# Nanobody replacements at the interface with an OB-fold putative lipoprotein

The target was an OB-fold putative lipoprotein from Xanthomonadaceae.

Target sequence: MSPISTLLILAAAAHAQPPLAVDSTVLLAAYTRDADAADRRYMGQRLRVTGVVAEEPALYRRSPLLALEGTGIHDRPVAVLDPARKEELAGLRTGQQVTLDCLGNGHVSSTPMLKNCTLVHTAP

Starting nanobody: QLQLVESGGGLVQAGGSMRLSCAASGSIVKYNVGWHRQAPGKQRELVAAIYIQYPDYDDSVKGRFTISRDNTKNTVYLQMNSLKVEDTAVYYCARSLGLSSPPDYWGQGTQVTVSS

Folding the sequences together gives this model.
Amino acid sequence: MSPISTLLILAAAAHAQPPLAVDSTVLLAAYTRDADAADRRYMGQRLRVTGVVAEEPALYRRSPLLALEGTGIHDRPVAVLDPARKEELAGLRTGQQVTLDCLGNGHVSSTPMLKNCTLVHTAP
Amino acid sequence: QLQLVESGGGLVQAGGSMRLSCAASGSIVKYNVGWHRQAPGKQRELVAAIYIQYPDYDDSVKGRFTISRDNTKNTVYLQMNSLKVEDTAVYYCARSLGLSSPPDYWGQGTQVTVSS
């Protein structure tokens, strides 16, 4: 049992696992309900986040930030994109649906934070 | 109504430092808070802003000014180092709901005068 199971675990670890798919509003609801439980599920995990652009990104910013729609103007998940991909923000518009691959990064006052995000897909 | 009160302005020699404070009467944790300045005869311009925990700066002050916040005191700071005569202006604290939203509350302003 042990030697074969160990080899299979190591082989699986050599291949990237698919990221956990989640809508930005589902992520927000989880953090709003129980931030400690949400951190156990999402912090440090690879996430594929689908959300709607809440504001056009400010391209002058040193940090490439994207605010996603939540339940209101004060509850908007924030995604920090990989600095090497900052120019991908240039085409994004308010109301546009996006899919991002991110790492979960905890929360600020129950607002979810995401880091090392890369843009996977945009829709009109 | 939210009130924003600036303090810390005054007269300083070029090359000097000064710290401005903006005390808010309510929570500003999830808001964009910016420092704007207006020199005589010029339009008001954004100098620095902080959104949640992410600062940003106009190119003219980058590396010399630092914006920060203390959410337990509902206060935003602007540390200004290596001051130049062209930094002379009235500095205003302003709050916006989001990154691209116009300010909905302004402070009264504090004068900064940099002498050569």

All structures and binding effects described here were computed, and none was measured experimentally.

## CDR1 and the target loop around H74

The first candidate, K30N/Q53I, was predicted to bind more weakly than the starting nanobody, which remained the parent sequence. Binder K30 had formed a salt bridge with target D75 and a hydrogen bond to the backbone of target S109. The shorter, neutral asparagine lost both, although it bonded to the target's H74 backbone. Position 53 only grazed the target either way, so the lysine was the likelier, though unproven, source of the loss.

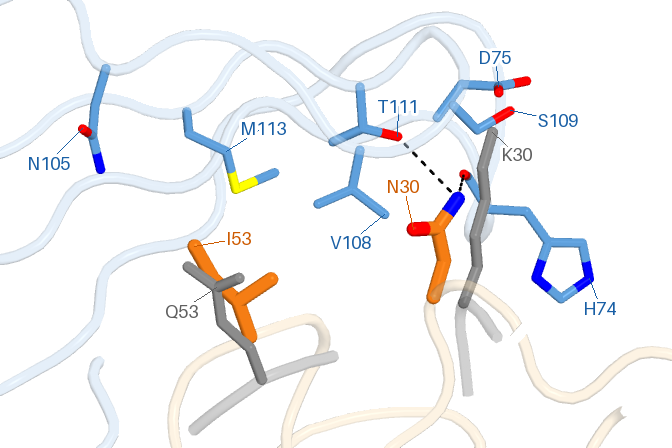
K30N/Q53I is shown with old side chains in gray, new ones in orange and target residues, including H74, D75 and S109, in blue. Throughout, dashed lines are the polar contacts of just the one model drawn; the description keeps to bonds found in a majority of the models.

Y31N/G98Y left predicted binding about the same and was not kept. Binder position 31 stopped packing against target H74, while the new Y98 lay against target I73 and R76. The two changes may have cancelled.

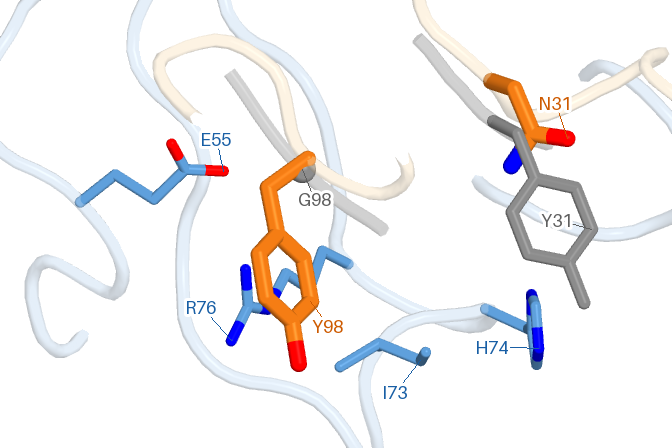
Y31N/G98Y is shown with target E55, I73, H74 and R76.

## CDR2, the hydrophobic strands and their polar borders

I52F was predicted to bind more tightly and became the parent sequence. The isoleucine had packed against target V108 and M113, and phenylalanine kept these while also reaching V78 and T111. The larger ring probably covered this mostly nonpolar strand surface more completely.

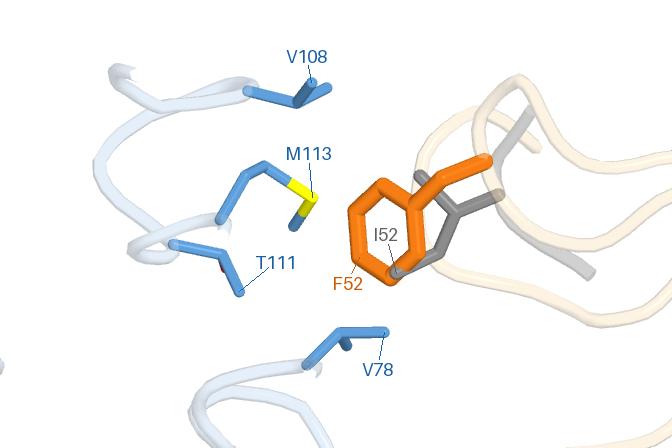
I52F is shown with target V78, V108, T111 and M113.

Y51V made no clear difference to predicted binding and was set aside. The binder's tyrosine had rested on target L65 and V78, whereas valine only brushed L65. That packing was lost at little cost, suggesting that tyrosine brought little net benefit here.

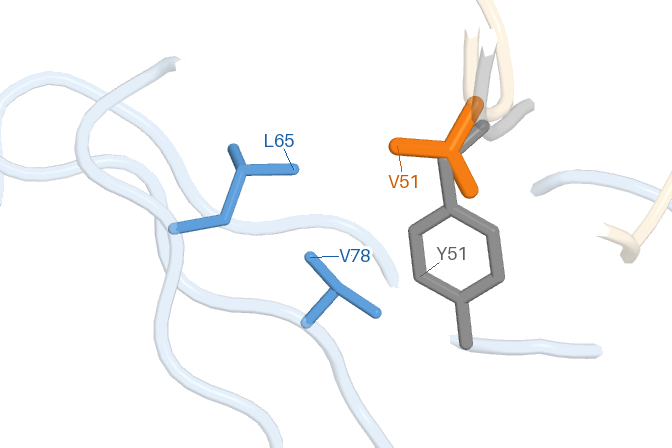
Y51V is shown with target L65 and V78.

With K30N/D56A, the nanobody was predicted to bind more weakly, and the parent sequence stood. Binder N30 again gave up the links to target D75 and S109. Alanine at 56 could not reproduce the aspartate's hydrogen bond to the target's R62 backbone and scarcely reached R61. Either loss could have mattered.

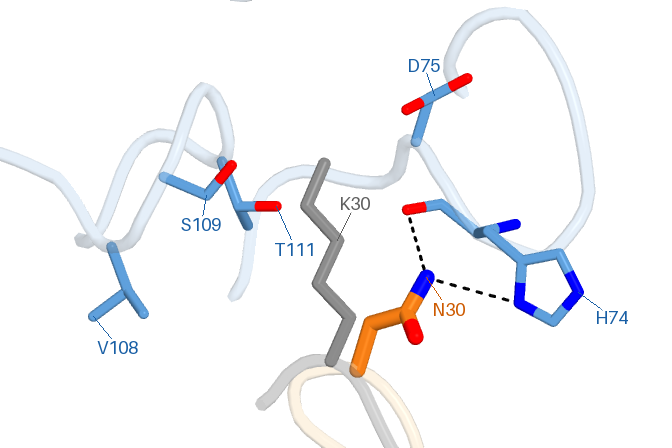
K30N is shown with target H74, D75, S109 and T111.

Y51F/D58W was predicted to bind more tightly, and both replacements were carried forward. Binder F51 kept the packing against target L65 and V78 without tyrosine's hydroxyl, which plausibly suited these nonpolar side chains. Position 58 had no stable target contact before or after, and its contribution was not separated.

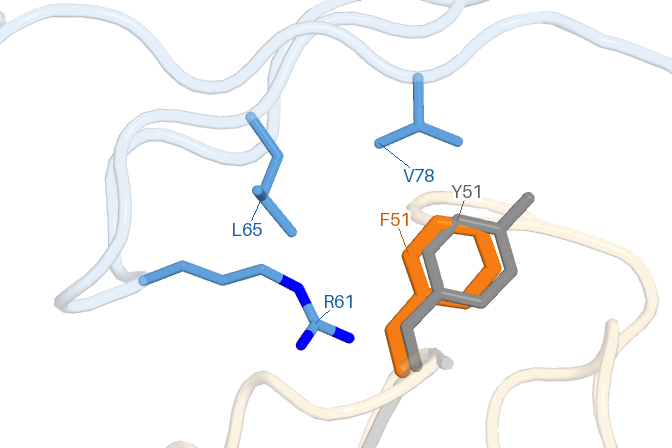
Y51F is shown with target R61, L65 and V78.

## CDR2 and CDR3 around target R61 and the strands

A49Q/L99H gave a candidate predicted to bind more tightly, and it became the parent sequence. Where alanine had made no lasting contact, binder Q49 hydrogen-bonded to target Y60 and packed against R61. Binder H99 kept the backbone hydrogen bond to target E55, added one to R61, and settled against E55, A58, L65 and L66. Both residues combine polarity with packing surface, which may suit this junction of loop and strand.

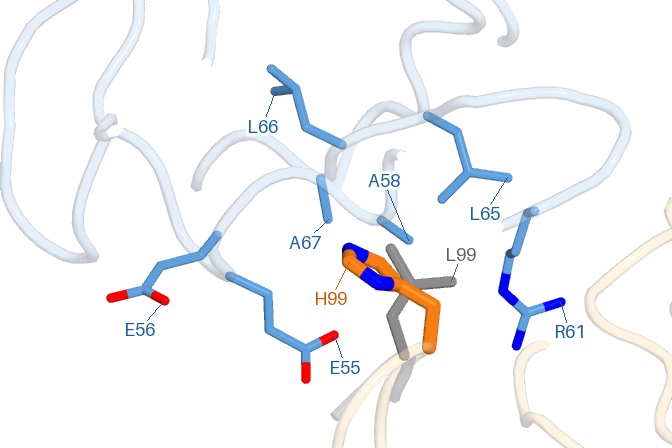
L99H is shown with target E55, A58, R61, L65 and L66.

The reversion F51Y was predicted to bind more weakly, so phenylalanine stayed. Tyrosine still met target L65 but no longer packed against V78, and hydrogen bonds from binder K30 to target T111 and binder N32 to target R61 disappeared. The hydroxyl seemed poorly accommodated. A penalty that offset the ring's packing would also explain why valine had matched tyrosine.

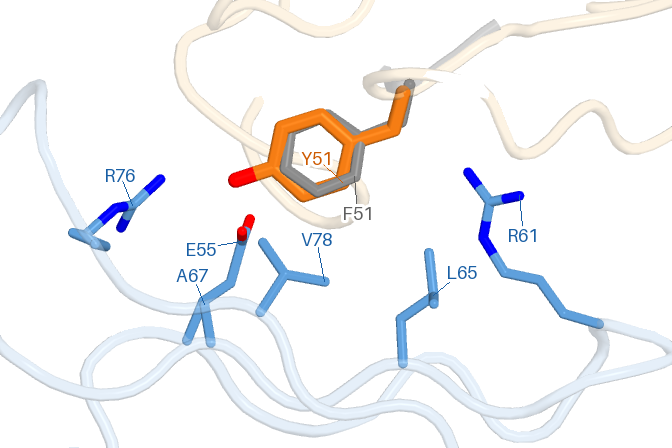
F51Y is shown with target R61, L65 and V78.

F52I/D56M was predicted to bind much more weakly and was dropped. Binder I52 gave up target V78 and T111, undoing the earlier gain. Methionine at 56 packed against target Y60 and R61 but could supply neither the aspartate's salt bridge to R61 nor its hydrogen bond to the R62 backbone. Both replacements probably contributed.

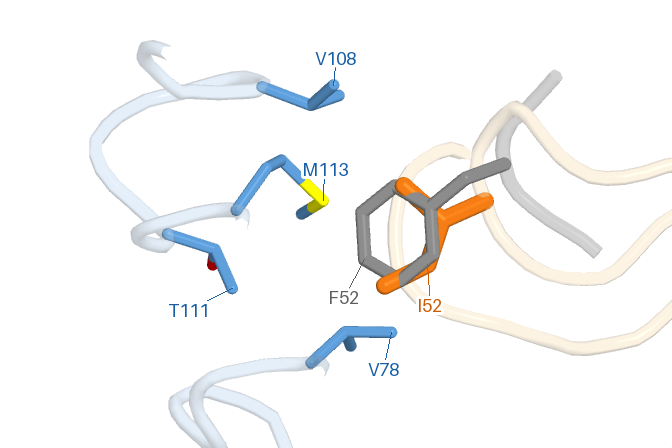
F52I is shown with target V78, V108, T111 and M113.

## CDR3 beside target E55

G98H alone was predicted to bind much more weakly and was not retained. Glycine had made only glancing contact with target E55, whereas histidine packed against it and formed a hydrogen bond. However, binder H99 lost its backbone bond to target E55, and binder N32 its bond to target R61. The new contact may have displaced a more useful arrangement of the loop.

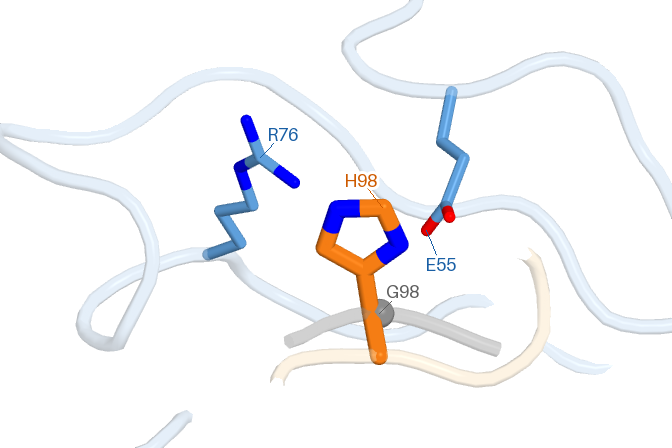
G98H is shown with target E55 and R76.

For S100M, the prediction was weaker binding, and serine was kept. Methionine preserved the backbone hydrogen bond to target E55 and added packing there. Elsewhere, target R61 lost its polar links to binder N32 and D56, and target T111 its bond to binder K30. The extra bulk may have shifted the nanobody across the site.

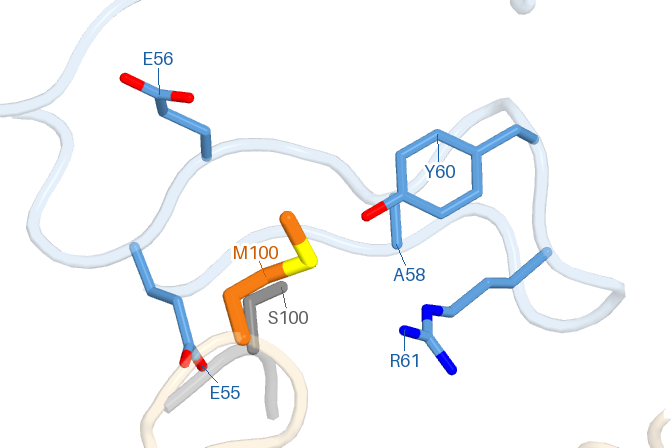
S100M is shown with target E55, E56, Y60 and R61.

G98K was predicted to bind about as tightly as the parent sequence and was not adopted. Lysine packed against target E55 without forming a salt bridge. Binder N32 switched from target R61 to Y60, and binder F51 gained packing while K30 and Y31 lost hydrogen bonding. Unlike histidine, lysine spared the backbone bond from binder H99 to target E55, which may explain why it was tolerated.

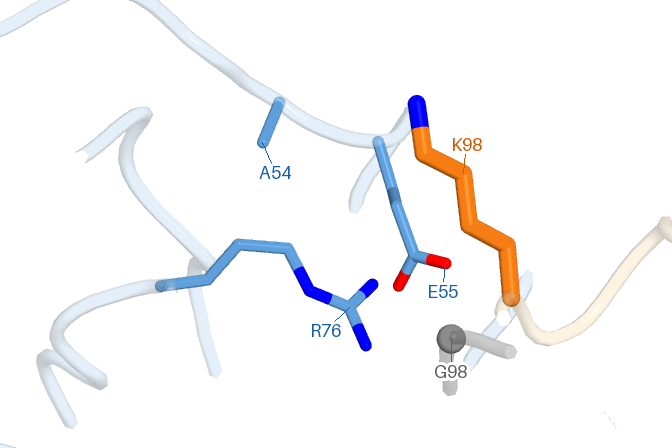
G98K is shown with target A54, E55 and R76.

## The target's E55–S63 loop and the wider interface

Q49A/D56A was predicted to bind more weakly, leaving the parent sequence unchanged. The binder's alanines removed the hydrogen bonds to target Y60 and the R62 backbone, along with the salt bridge to R61. A56 still packed against that arginine, which apparently did not compensate.

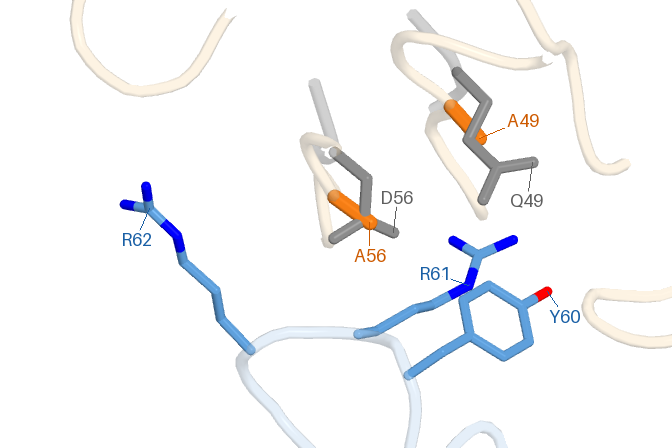
Q49A/D56A is shown with target Y60, R61 and R62.

The candidate K30N/H99L was predicted to bind more weakly and was discarded. Binder N30 lost the lysine's links to target D75, S109 and T111. Leucine at 99 kept much of the histidine's packing but lost target L66, and its backbone bonded to Y60 instead of R61. The cost could not be assigned to either replacement alone.

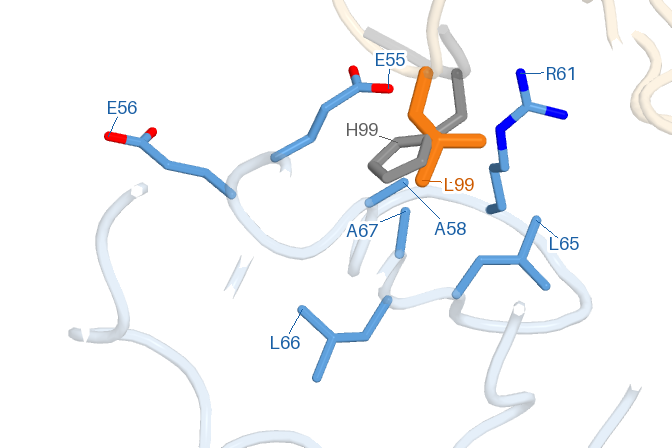
H99L is shown with target E55, A58, R61, L65 and L66.

F52L/H99L was predicted to bind much more weakly, and neither leucine was kept. Binder L52 no longer reached target T111, binder L99 lost target A58 and L66, and binder S101 lost a hydrogen bond to target E55. Flat rings may fit these sites better than branched side chains, although the contact changes did not fully explain so large an effect.

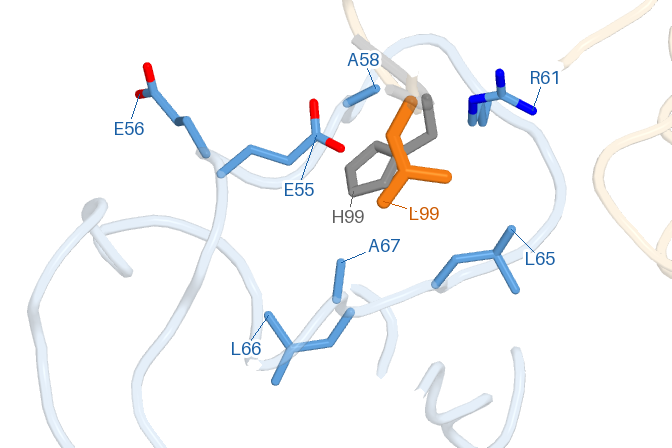
H99L is shown among target E55, A58, R61, L65 and L66.

With Q49Y/G98D, the nanobody was predicted to bind much more weakly, and the parent sequence was retained. Binder D98 gained a salt bridge with target R76 but placed its negative charge near target E55. Binder Y49 still packed against target R61 and now bonded to the Y60 backbone, while binder N32 and H99 lost their bonds to R61. Binder K62 also approached the like-charged target R62. Repulsion was a plausible cause, but tyrosine's bulk could not be excluded.

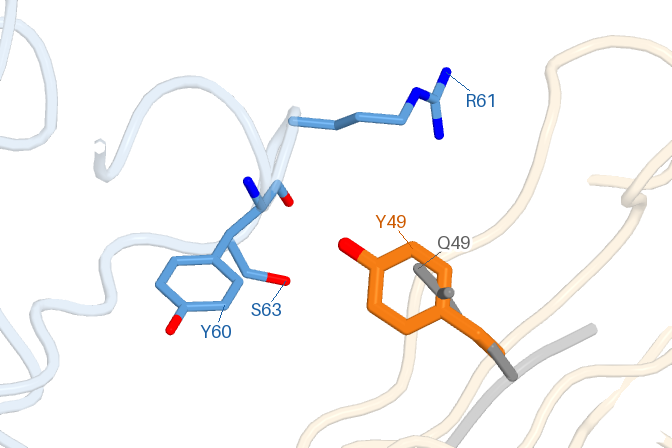
Q49Y is shown with target Y60, R61 and S63.

Q53V/D56E was predicted to bind much more weakly and was not carried forward. Binder position 53 remained marginal to the interface. Glutamate at 56 kept the negative charge, yet lost the salt bridge to target R61 and the bond to the R62 backbone, lying against S63 instead. This suggested that aspartate's length mattered as well as its charge, although D56E was not tested alone.

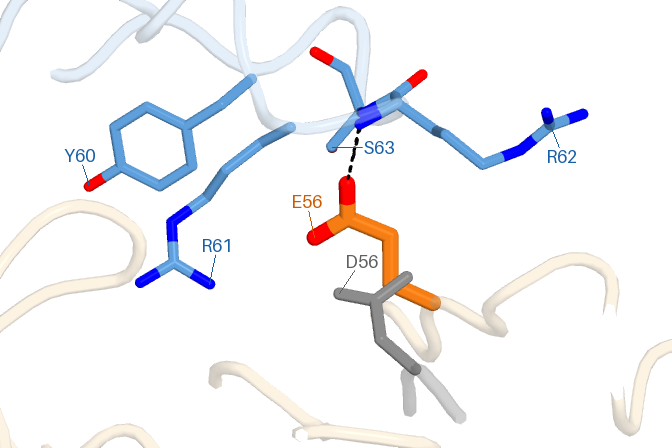
D56E is shown with target Y60, R61, R62 and S63.

## The whole interface

The best design carried A49Q/Y51F/I52F/D58W/L99H and was predicted to bind much more tightly than the starting nanobody. Its interface was modelled with confidence, and in this complex binder W58 packed against target Y60.

Final sequence: QLQLVESGGGLVQAGGSMRLSCAASGSIVKYNVGWHRQAPGKQRELVAQIFFQYPDYWDSVKGRFTISRDNTKNTVYLQMNSLKVEDTAVYYCARSLGHSSPPDYWGQGTQVTVSS

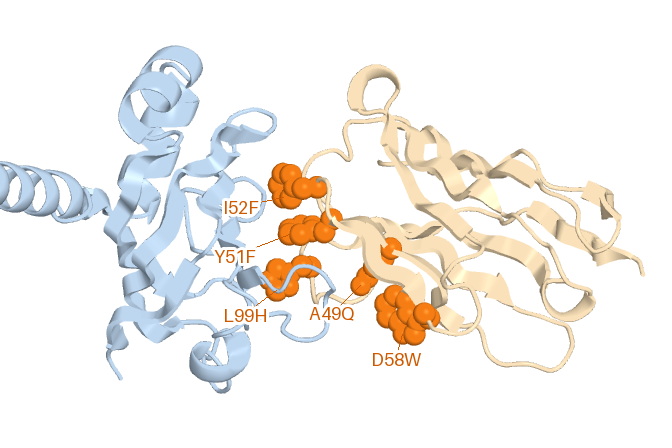
The final complex is shown with the target in pale blue, the binder in pale orange and side chains that differ from the start as orange spheres.

The predictions favored a binder with aromatic side chains on the target's hydrophobic strands and well-placed polar groups on the surrounding loops. The clearest support was for phenylalanine at binder positions 51 and 52, covering target L65, V78, V108 and M113, with binder Y54 alongside. Paired replacements also pointed to lysine at 30 for target D75, aspartate at 56 for target R61 and R62, glutamine at 49 for target Y60, and histidine at 99 between target E55 and L66.

They disfavored a tyrosine hydroxyl at binder position 51, smaller aliphatic residues at 52 and methionine at 100. Position 98 tolerated lysine, and tyrosine in a pair, but nothing tried improved on glycine, and histidine and probably aspartate were best avoided. Added contact with target E55 brought no predicted benefit when it came at the expense of the existing polar bonds to target E55 and R61.